Engineer: The target is a DUF2726 domain-containing protein from Avibacterium paragallinarum: MNHSEQRLFQKLKMSFPDYYIFPQIPFSCIATPKQYNQKLFWKINQKRVDFLLCNQQLEALLIIELDGPIHKSKKQSDKERDKFFKCIGLNTLRIDVEALKALDLETLKKQVWEKIKN
The starting minibinder has 93 residues: MREYIERFLRDLVEAYEKGAMSKSDFKTNLITLMEQIADKNDEENFEILLEILDEVITDPEILKTVEKKAPKLAARIKKYRKKLKKRKKKKKR

Here is the predicted structure of the unmutated complex.
Amino acid sequence: MNHSEQRLFQKLKMSFPDYYIFPQIPFSCIATPKQYNQKLFWKINQKRVDFLLCNQQLEALLIIELDGPIHKSKKQSDKERDKFFKCIGLNTLRIDVEALKALDLETLKKQVWEKIKN
Amino acid sequence: MREYIERFLRDLVEAYEKGAMSKSDFKTNLITLMEQIADKNDEENFEILLEILDEVITDPEILKTVEKKAPKLAARIKKYRKKLKKRKKKKKR
């Protein structure tokens, strides 16, 4: 993980001490085989998320992505990924790397819970 | 609880074996899971994790790396294995 990803990881652990935070987790670990067919599985199998927030049963609650300045210009693949996971009930919170230094823990908690709800 | 840990860990192993996850990423996620269970002081879930690891991971290099990179985990693994030996002696026949 780079410096920015390490910073977000620490903020997530501090904000959610009773939850599980996994960095660089493959899509295949997020959904069970019964949740999607073989066609969708091969489409997402080679991709991973920056962070996954899980509850005490290791069930996925939210995908959290750190958007860097180099890839800030919204990729079509980001849209397709977010749409796929939303179809299985899993939202994505995207955080700009530029906002990370100023992001306090309470604001992070609010953003996470708001995104889980919707 | 055992079924949730087993499902997650078997999914990680399957992703690694199928080449969807690098060995480095697999080790990182394994250590992360173990550290977070240990930090929550959930002894029962840590023992469940170790039982499942003994079933699914046969590559000694992976376990060596976990012990090397996370000495705090190594101490807990040693304690668990000592407890297992006592349990096997008591239960045998």
């Amino acid at each position: 993980m780079n410096h920015s990803e390490q910073r977000l990881f620490q903020k997530l652990k501090m904000s959610f001490p009773d939850y599980y935070i996994f960095p660089q987790i493959p899509f295949s670990c997020i959904a069970t085989p019964k949740q999607y067919n073989q066609k969708l599985f091969w489409k997402i199998n080679q991709k991973r998320v920056d962070f996954l927030l899980c509850n005490q049963q290791l069930e996925a609650l939210l995908i959290i992505e750190l958007d860097g300045p180099i890839h800030k210009s919204k990729k079509q693949s980001d849209k397709e990924r977010d749409k796929f996971f939303k179809c299985i009930g899993l939202n994505t919170l995207r955080i700009d790397v530029e906002a990370l230094k100023a992001l306090d823990l309470e604001t992070l908690k609010k953003q996470v819970w708001e995104k889980i709800k919707n | 609880m055992r079924e949730y840990i087993e499902r997650f860990l078997r999914d990680l192993v399957e992703a690694y074996e199928k080449g969807a996850m690098s060995k480095s990423d697999f080790k990182t996620n394994l250590i992360t899971l173990m550290e977070q269970i240990a930090d929550k002081n959930d002894e029962e879930n840590f023992e469940i994790l170790l039982e499942i690891l003994d079933e699914v991971i046969t590559d000694p290099e992976i376990l060596k790396t976990v012990e090397k990179k996370a000495p705090k985990l190594a101490a807990r693994i040693k304690k668990y294995r000592k407890k297992l030996k006592k349990r096997k002696k008591k239960k045998k026949r």
Where does it sit?

Analyst: Its first two helices cover the target's Y20–P23 strand and nearby loops. Binder F8 and L33 meet target F22 and L58, while binder N29, Q36 and K40 hydrogen-bond to the target's backbone. Every structure and effect here is a prediction, with no measurement behind it.

Engineer: What does Y4P do, in the binder's first helix?

Analyst: Predicted binding is unchanged. Tyrosine rests against target Q57, whereas proline only grazes Q57 and L58, so the ring seems dispensable.

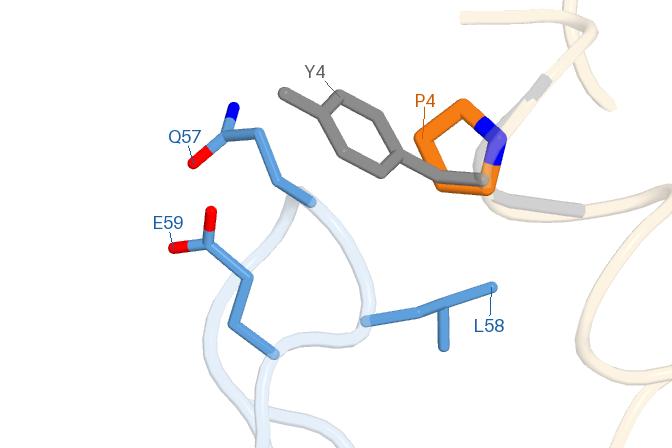
Y4P beside target Q57, L58 and E59, with the old side chain gray, the new one orange and the target blue. Dashes in these pictures mark polar contacts in a single prediction; the text counts only contacts that most of the models share.

Engineer: And Y4F?

Analyst: That mutant ranks lower. Phenylalanine still meets target Q57, but binder N29 loses its hydrogen bond to the backbone of target P23. The missing hydroxyl is a poor explanation, since proline lacks it too.

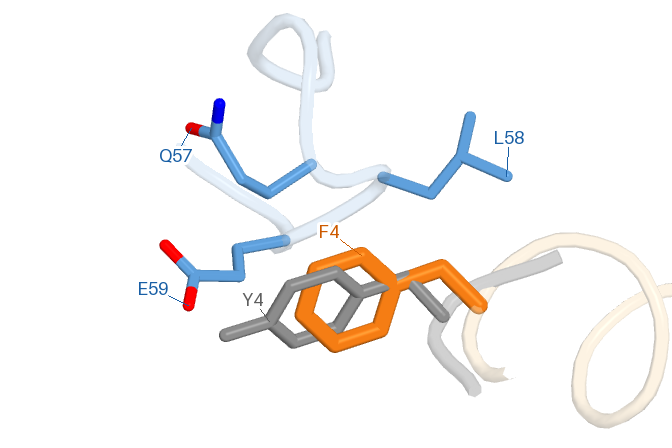
Y4F near target Q57, L58 and E59.

Engineer: What about I52V, in the third helix?

Analyst: It is predicted to improve binding and becomes the incumbent. Neither side chain has a steady contact with the target, so the interface doesn't explain the gain.

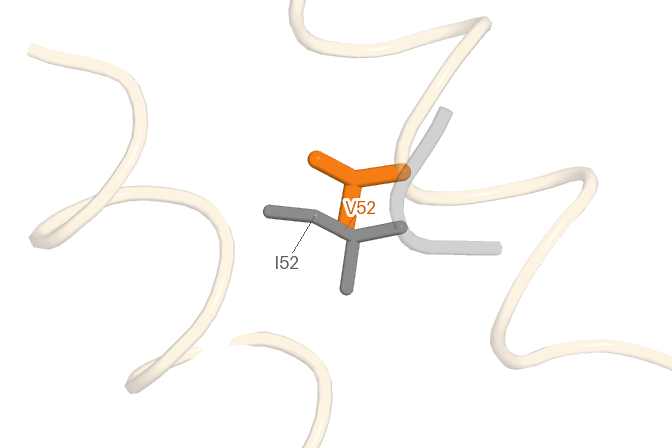
I52V, with no target residue near enough to draw.

Engineer: Suppose Y4N, A15Y, M21Y and D25Y go in together, across the first two helices and their connecting loop.

Analyst: Predicted binding is weaker. The new Y15 and Y21 both reach target P26 and R48, and N4, Y15 and Y21 hydrogen-bond to the target's backbone. However, binder position 25 gives up its salt bridge to R48, and binder F8 leaves target L58. Those losses may outweigh the additions, though no swap is isolated.

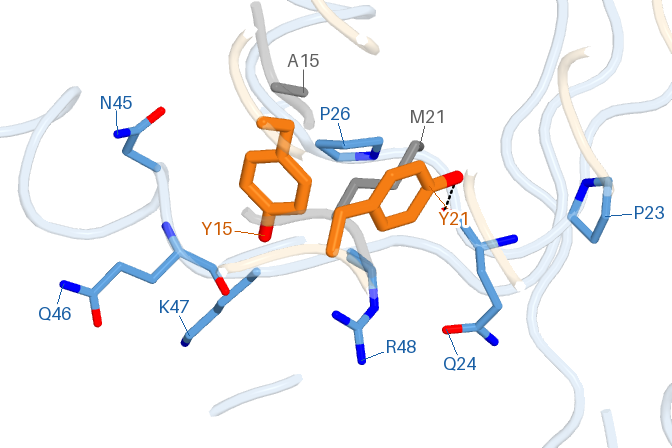
M21Y and A15Y around target Q24, P26, Q46 and R48.

Engineer: How does A20E fare, in that loop?

Analyst: It ranks level with the incumbent, which stays. Alanine just brushes target P26, N45 and Q46. Glutamate hydrogen-bonds to target S28, apparently too little to matter here.

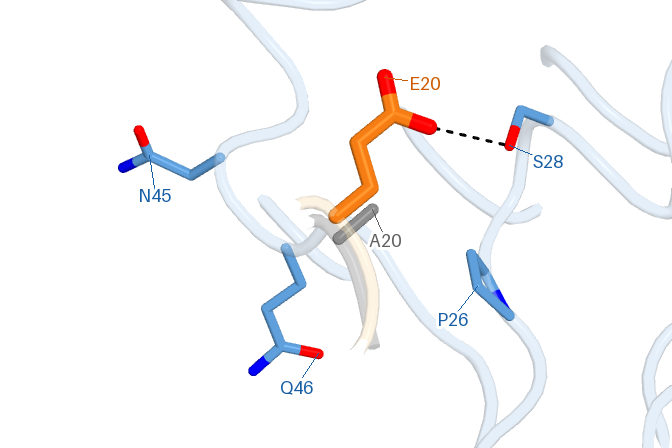
A20E among target P26, S28, N45 and Q46.

Engineer: And T32L with K40M, in the second helix?

Analyst: The pair is predicted to bind better and is carried forward. Threonine lies against target F22, while leucine reaches F9 and P23, a nonpolar patch that should suit it. Methionine drops lysine's backbone hydrogen bonds to target P17 and Y19 but lies along D18, Y19 and Y20. Binder Q36 also picks up target K13. This mutant alone can't divide the credit.

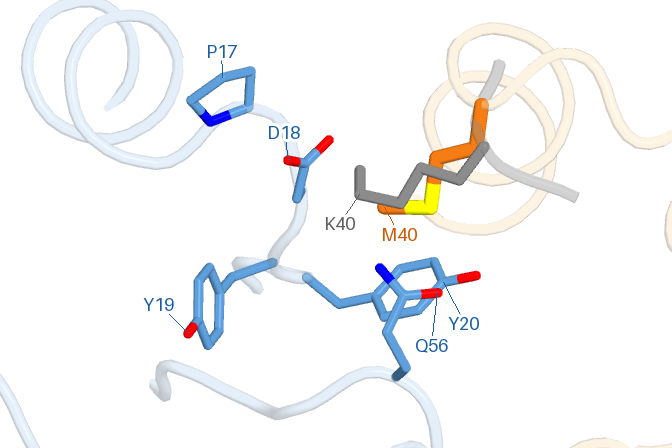
K40M alongside target P17, D18, Y19 and Y20.

Engineer: What happens with Y4L and A20N?

Analyst: Predicted binding is greatly reduced. The binder shifts, with leucine meeting target F22, C29 and L58 in place of Q57. Asparagine loses alanine's contact with target P26, binder M21 also leaves P26, and binder F8 leaves L58. Leucine may be competing for F8's hydrophobic patch, but either swap could be responsible.

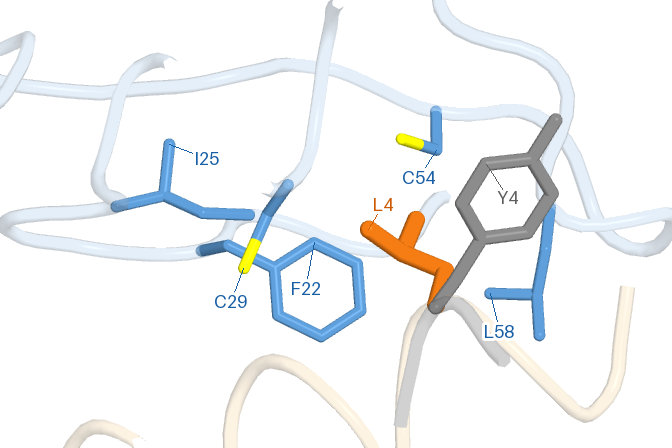
Y4L near target F22, C29 and L58, with the old binder overlaid on the new pose.

Engineer: What about T28S and L32F, in the second helix?

Analyst: They are predicted to impair binding. Serine loses threonine's faint touch on target P23. Phenylalanine keeps leucine's partners, target F9 and P23, while binder Q36 loses target K13. The rigid ring may fit less well, though serine could also be at fault.

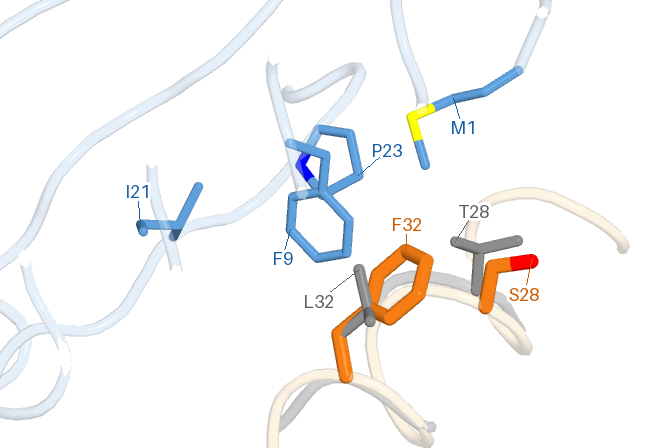
L32F and T28S near target F9, I21 and P23.

Engineer: And D11L, in the first helix?

Analyst: Predicted binding is about the same, so the incumbent stands. Both side chains rest against target C29, a contact that seems to need neither the charge nor a greasier partner.

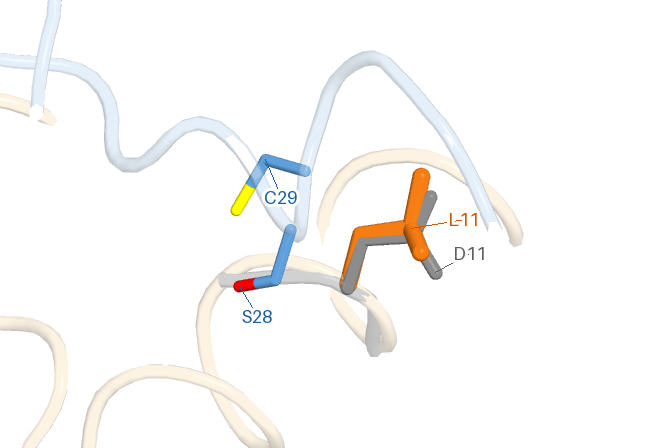
D11L next to target S28 and C29.

Engineer: What if M40K restores the lysine?

Analyst: The ranking holds steady, and methionine stays. Lysine touches target D18 and Y20 and regains the backbone hydrogen bond to P17, while binder Q36 lets go of target K13. Since either residue serves, T32L probably supplies most of the earlier pair's gain.

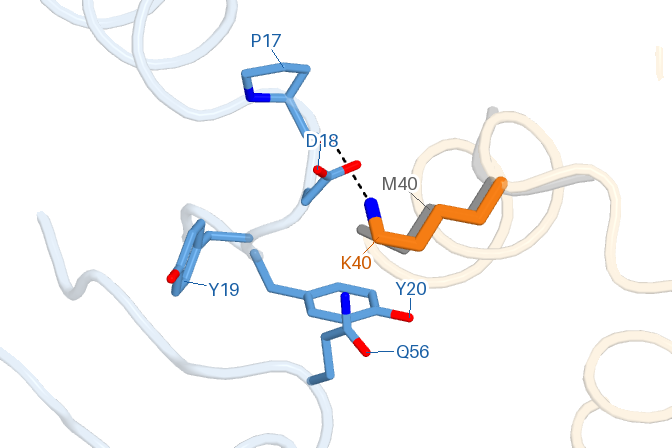
M40K beside target P17, D18, Y19 and Y20.

Engineer: How about F8L, in the first helix?

Analyst: It is predicted to bind far worse. Phenylalanine lies against target F22 and L58, and with leucine the binder has no reliably predicted placement. Leucine is hydrophobic too, so the ring's size and flat face probably matter.

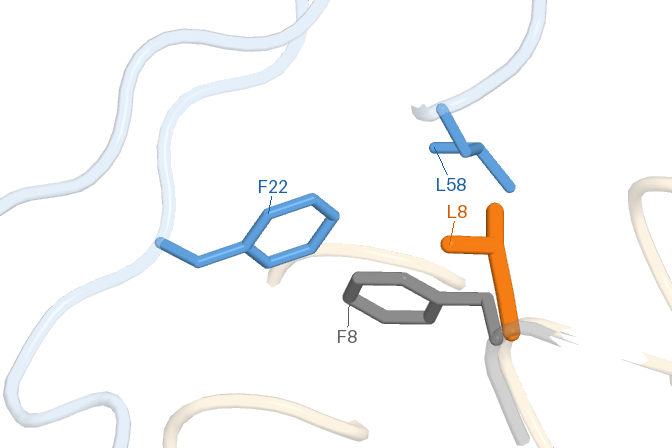
F8L by target F22 and L58, with the mutant overlaid on the earlier design's pose.

Engineer: What does A20E do now that L32 and M40 are present?

Analyst: Predicted binding is improved, making this the incumbent. Glutamate keeps alanine's contact with target P26 and hydrogen-bonds to both S28 and N45, whose side chains can donate to a carboxylate. The N45 bond, absent earlier, may explain the difference. A swap's value can depend on its background.

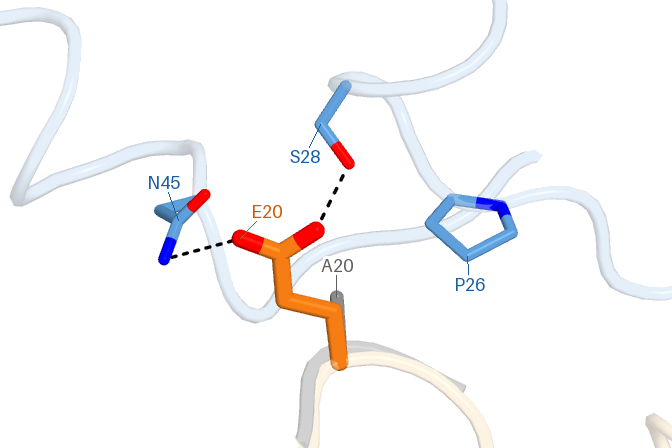
A20E with target P26, S28 and N45.

Engineer: And Y4P and D11K, plus P71K and L84F in the fourth helix?

Analyst: This mutant ranks higher, and all four swaps are kept. Proline takes over tyrosine's contact with target Q57, and lysine settles against target C29, which aspartate only skims in the preceding design. Positions 71 and 84 have no steady target contact before or after. Y4P alone is neutral in the starting design, and no swap can be singled out here.

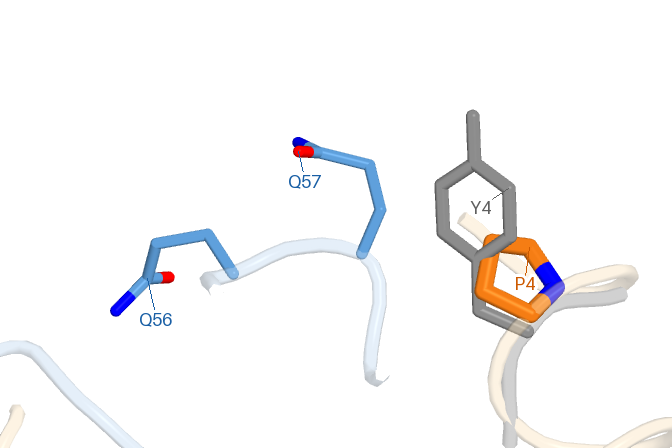
Y4P near target Q56 and Q57.

Engineer: What comes of F8V, D25S, N29G and M40T?

Analyst: Predicted binding is much weaker. Valine keeps target L58 but misses F22. Serine loses target Q24, glycine loses F22 and the backbone hydrogen bond to P23, and threonine retains only a trace of contact with Y20. Every side chain shrinks, which probably thins the interface along its length.

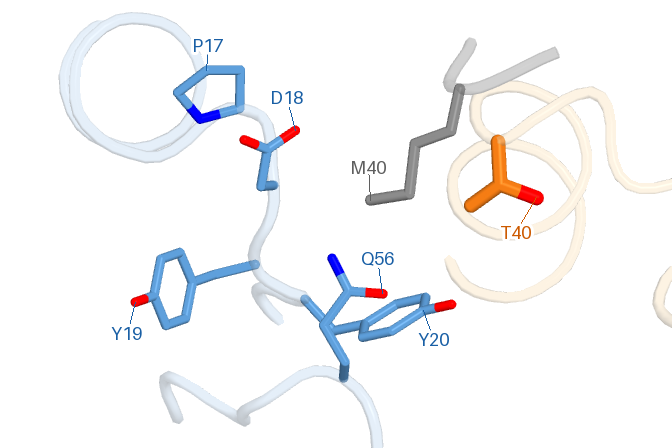
M40T opposite target P17, D18, Y19 and Y20.

Engineer: And I37M in the second helix, with E47R in the third?

Analyst: Predicted binding is essentially unchanged, and neither is kept. Methionine covers target Y20 as isoleucine does, suggesting either nonpolar shape fits. Position 47 makes no steady target contact with either charge. Binder R7 loses a backbone hydrogen bond to target Q57 without a net cost.

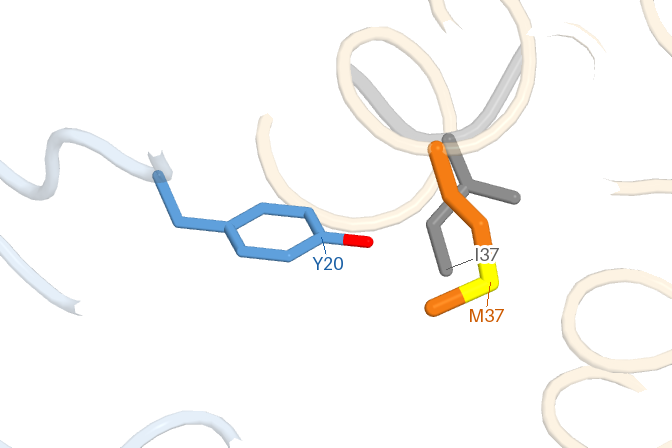
I37M against target Y20.

Engineer: What about K18W in the first helix and Q36V in the second?

Analyst: The mutant is predicted to bind worse. Neither residue at 18 engages the target steadily. Valine still touches target Y20, but its side chain cannot replace glutamine's hydrogen bond to the I21 backbone. That is a plausible cause, though binder P4 and R7 also lose target Q57, and binder N29 loses F22.

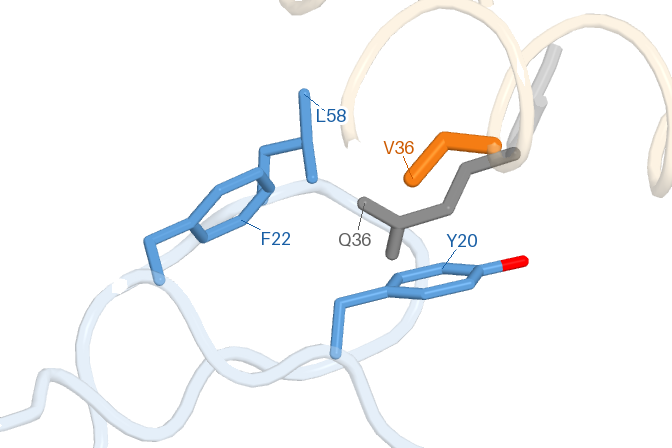
Q36V near target Y20, F22 and L58, with the old binder overlaid on the new pose.

Engineer: Suppose F8L comes with K11D, the loop swap G19N, and N29S.

Analyst: That ranks far lower. Leucine does reach target F22 and L58 here, aspartate keeps lysine's contact with C29, and position 19 has no steady partner either way. Serine loses F22 and the P23 backbone bond, only brushing P23 and I25. F8L is a suspect given its effect alone, but N29S may contribute.

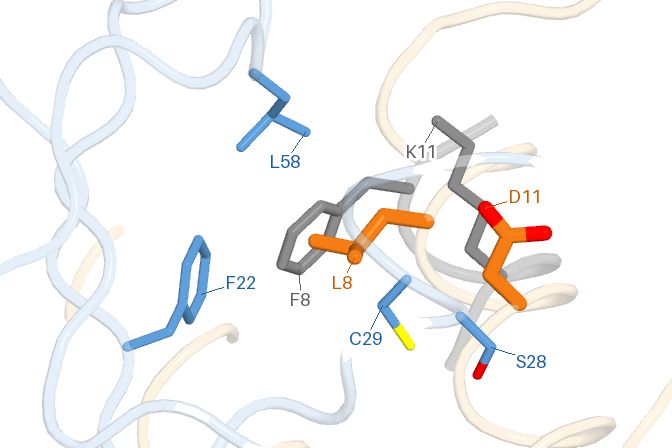
F8L and K11D by target F22, S28, C29 and L58.

Engineer: What does N29D do, in the second helix?

Analyst: Predicted binding stays level, and asparagine remains. Aspartate gives up target F22 and cannot donate the hydrogen bond to P23's backbone, yet it still sits against P23. That bond therefore looks optional.

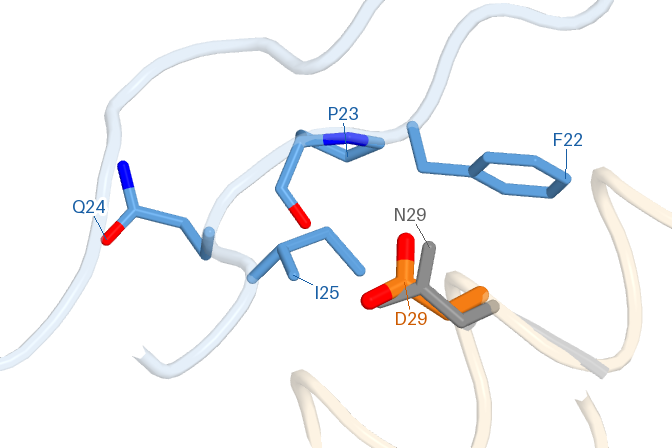
N29D facing target F22, P23, Q24 and I25.

Engineer: And N29G?

Analyst: Predicted binding is reduced. Glycine loses target P23 and hardly reaches F22. Since aspartate is tolerated, the likelier cause is the missing bulk, or glycine's tendency to loosen a helix.

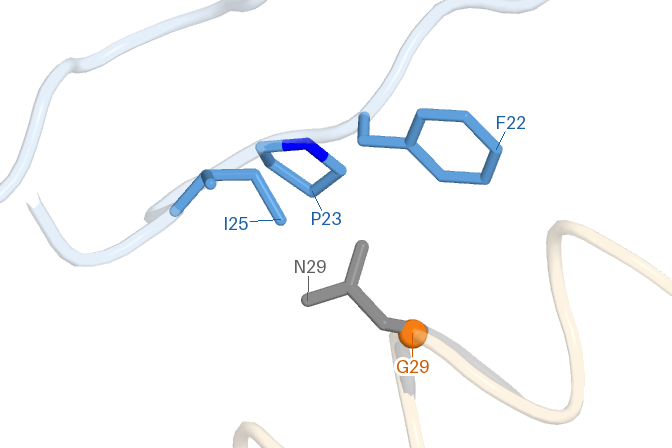
N29G near target F22, P23 and I25.

Engineer: Which design comes out best overall?

Analyst: The incumbent carrying Y4P, D11K, A20E, T32L, K40M, I52V, P71K and L84F. It ranks far higher than the start, and its interface is predicted with confidence.

Its sequence is: MREPIERFLRKLVEAYEKGEMSKSDFKTNLILLMEQIADMNDEENFEILLEVLDEVITDPEILKTVEKKAKKLAARIKKYRKKFKKRKKKKKR

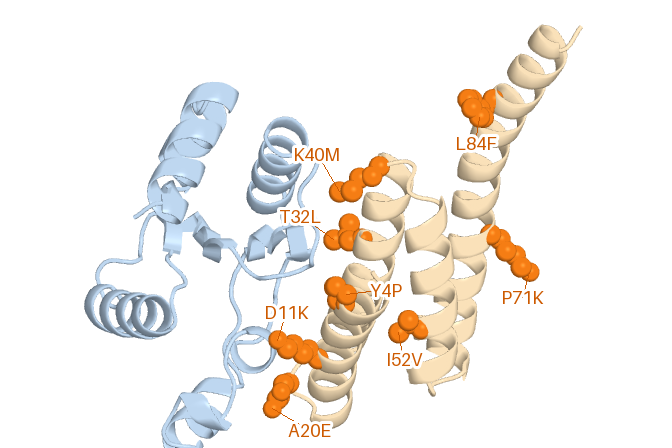
The whole final complex, with the target pale blue, the binder pale orange and side chains that differ from the start as orange spheres.

Engineer: So what does this target want from a binder?

Analyst: The predictions favor a hydrophobic center: binder F8 against target F22 and L58, L32 against F9 and P23, and L33 spanning Y20, F22 and L58. Isoleucine or methionine at binder 37 covers target Y20, with a long methionine or lysine at 40 beside it.

Around that center, they favor glutamine at binder 36 for the target's I21 backbone, asparagine or aspartate at 29 against target P23, and, in the later background, glutamate at 20 toward target S28 and N45. Binder 11 is tolerant, and 4 accepts tyrosine or proline.

They disfavor leucine at 8, glycine at 29, phenylalanine at 4, and shrinking several interface side chains at once. Mutants that add contacts elsewhere while pulling binder F8 off target L58 also rank lower.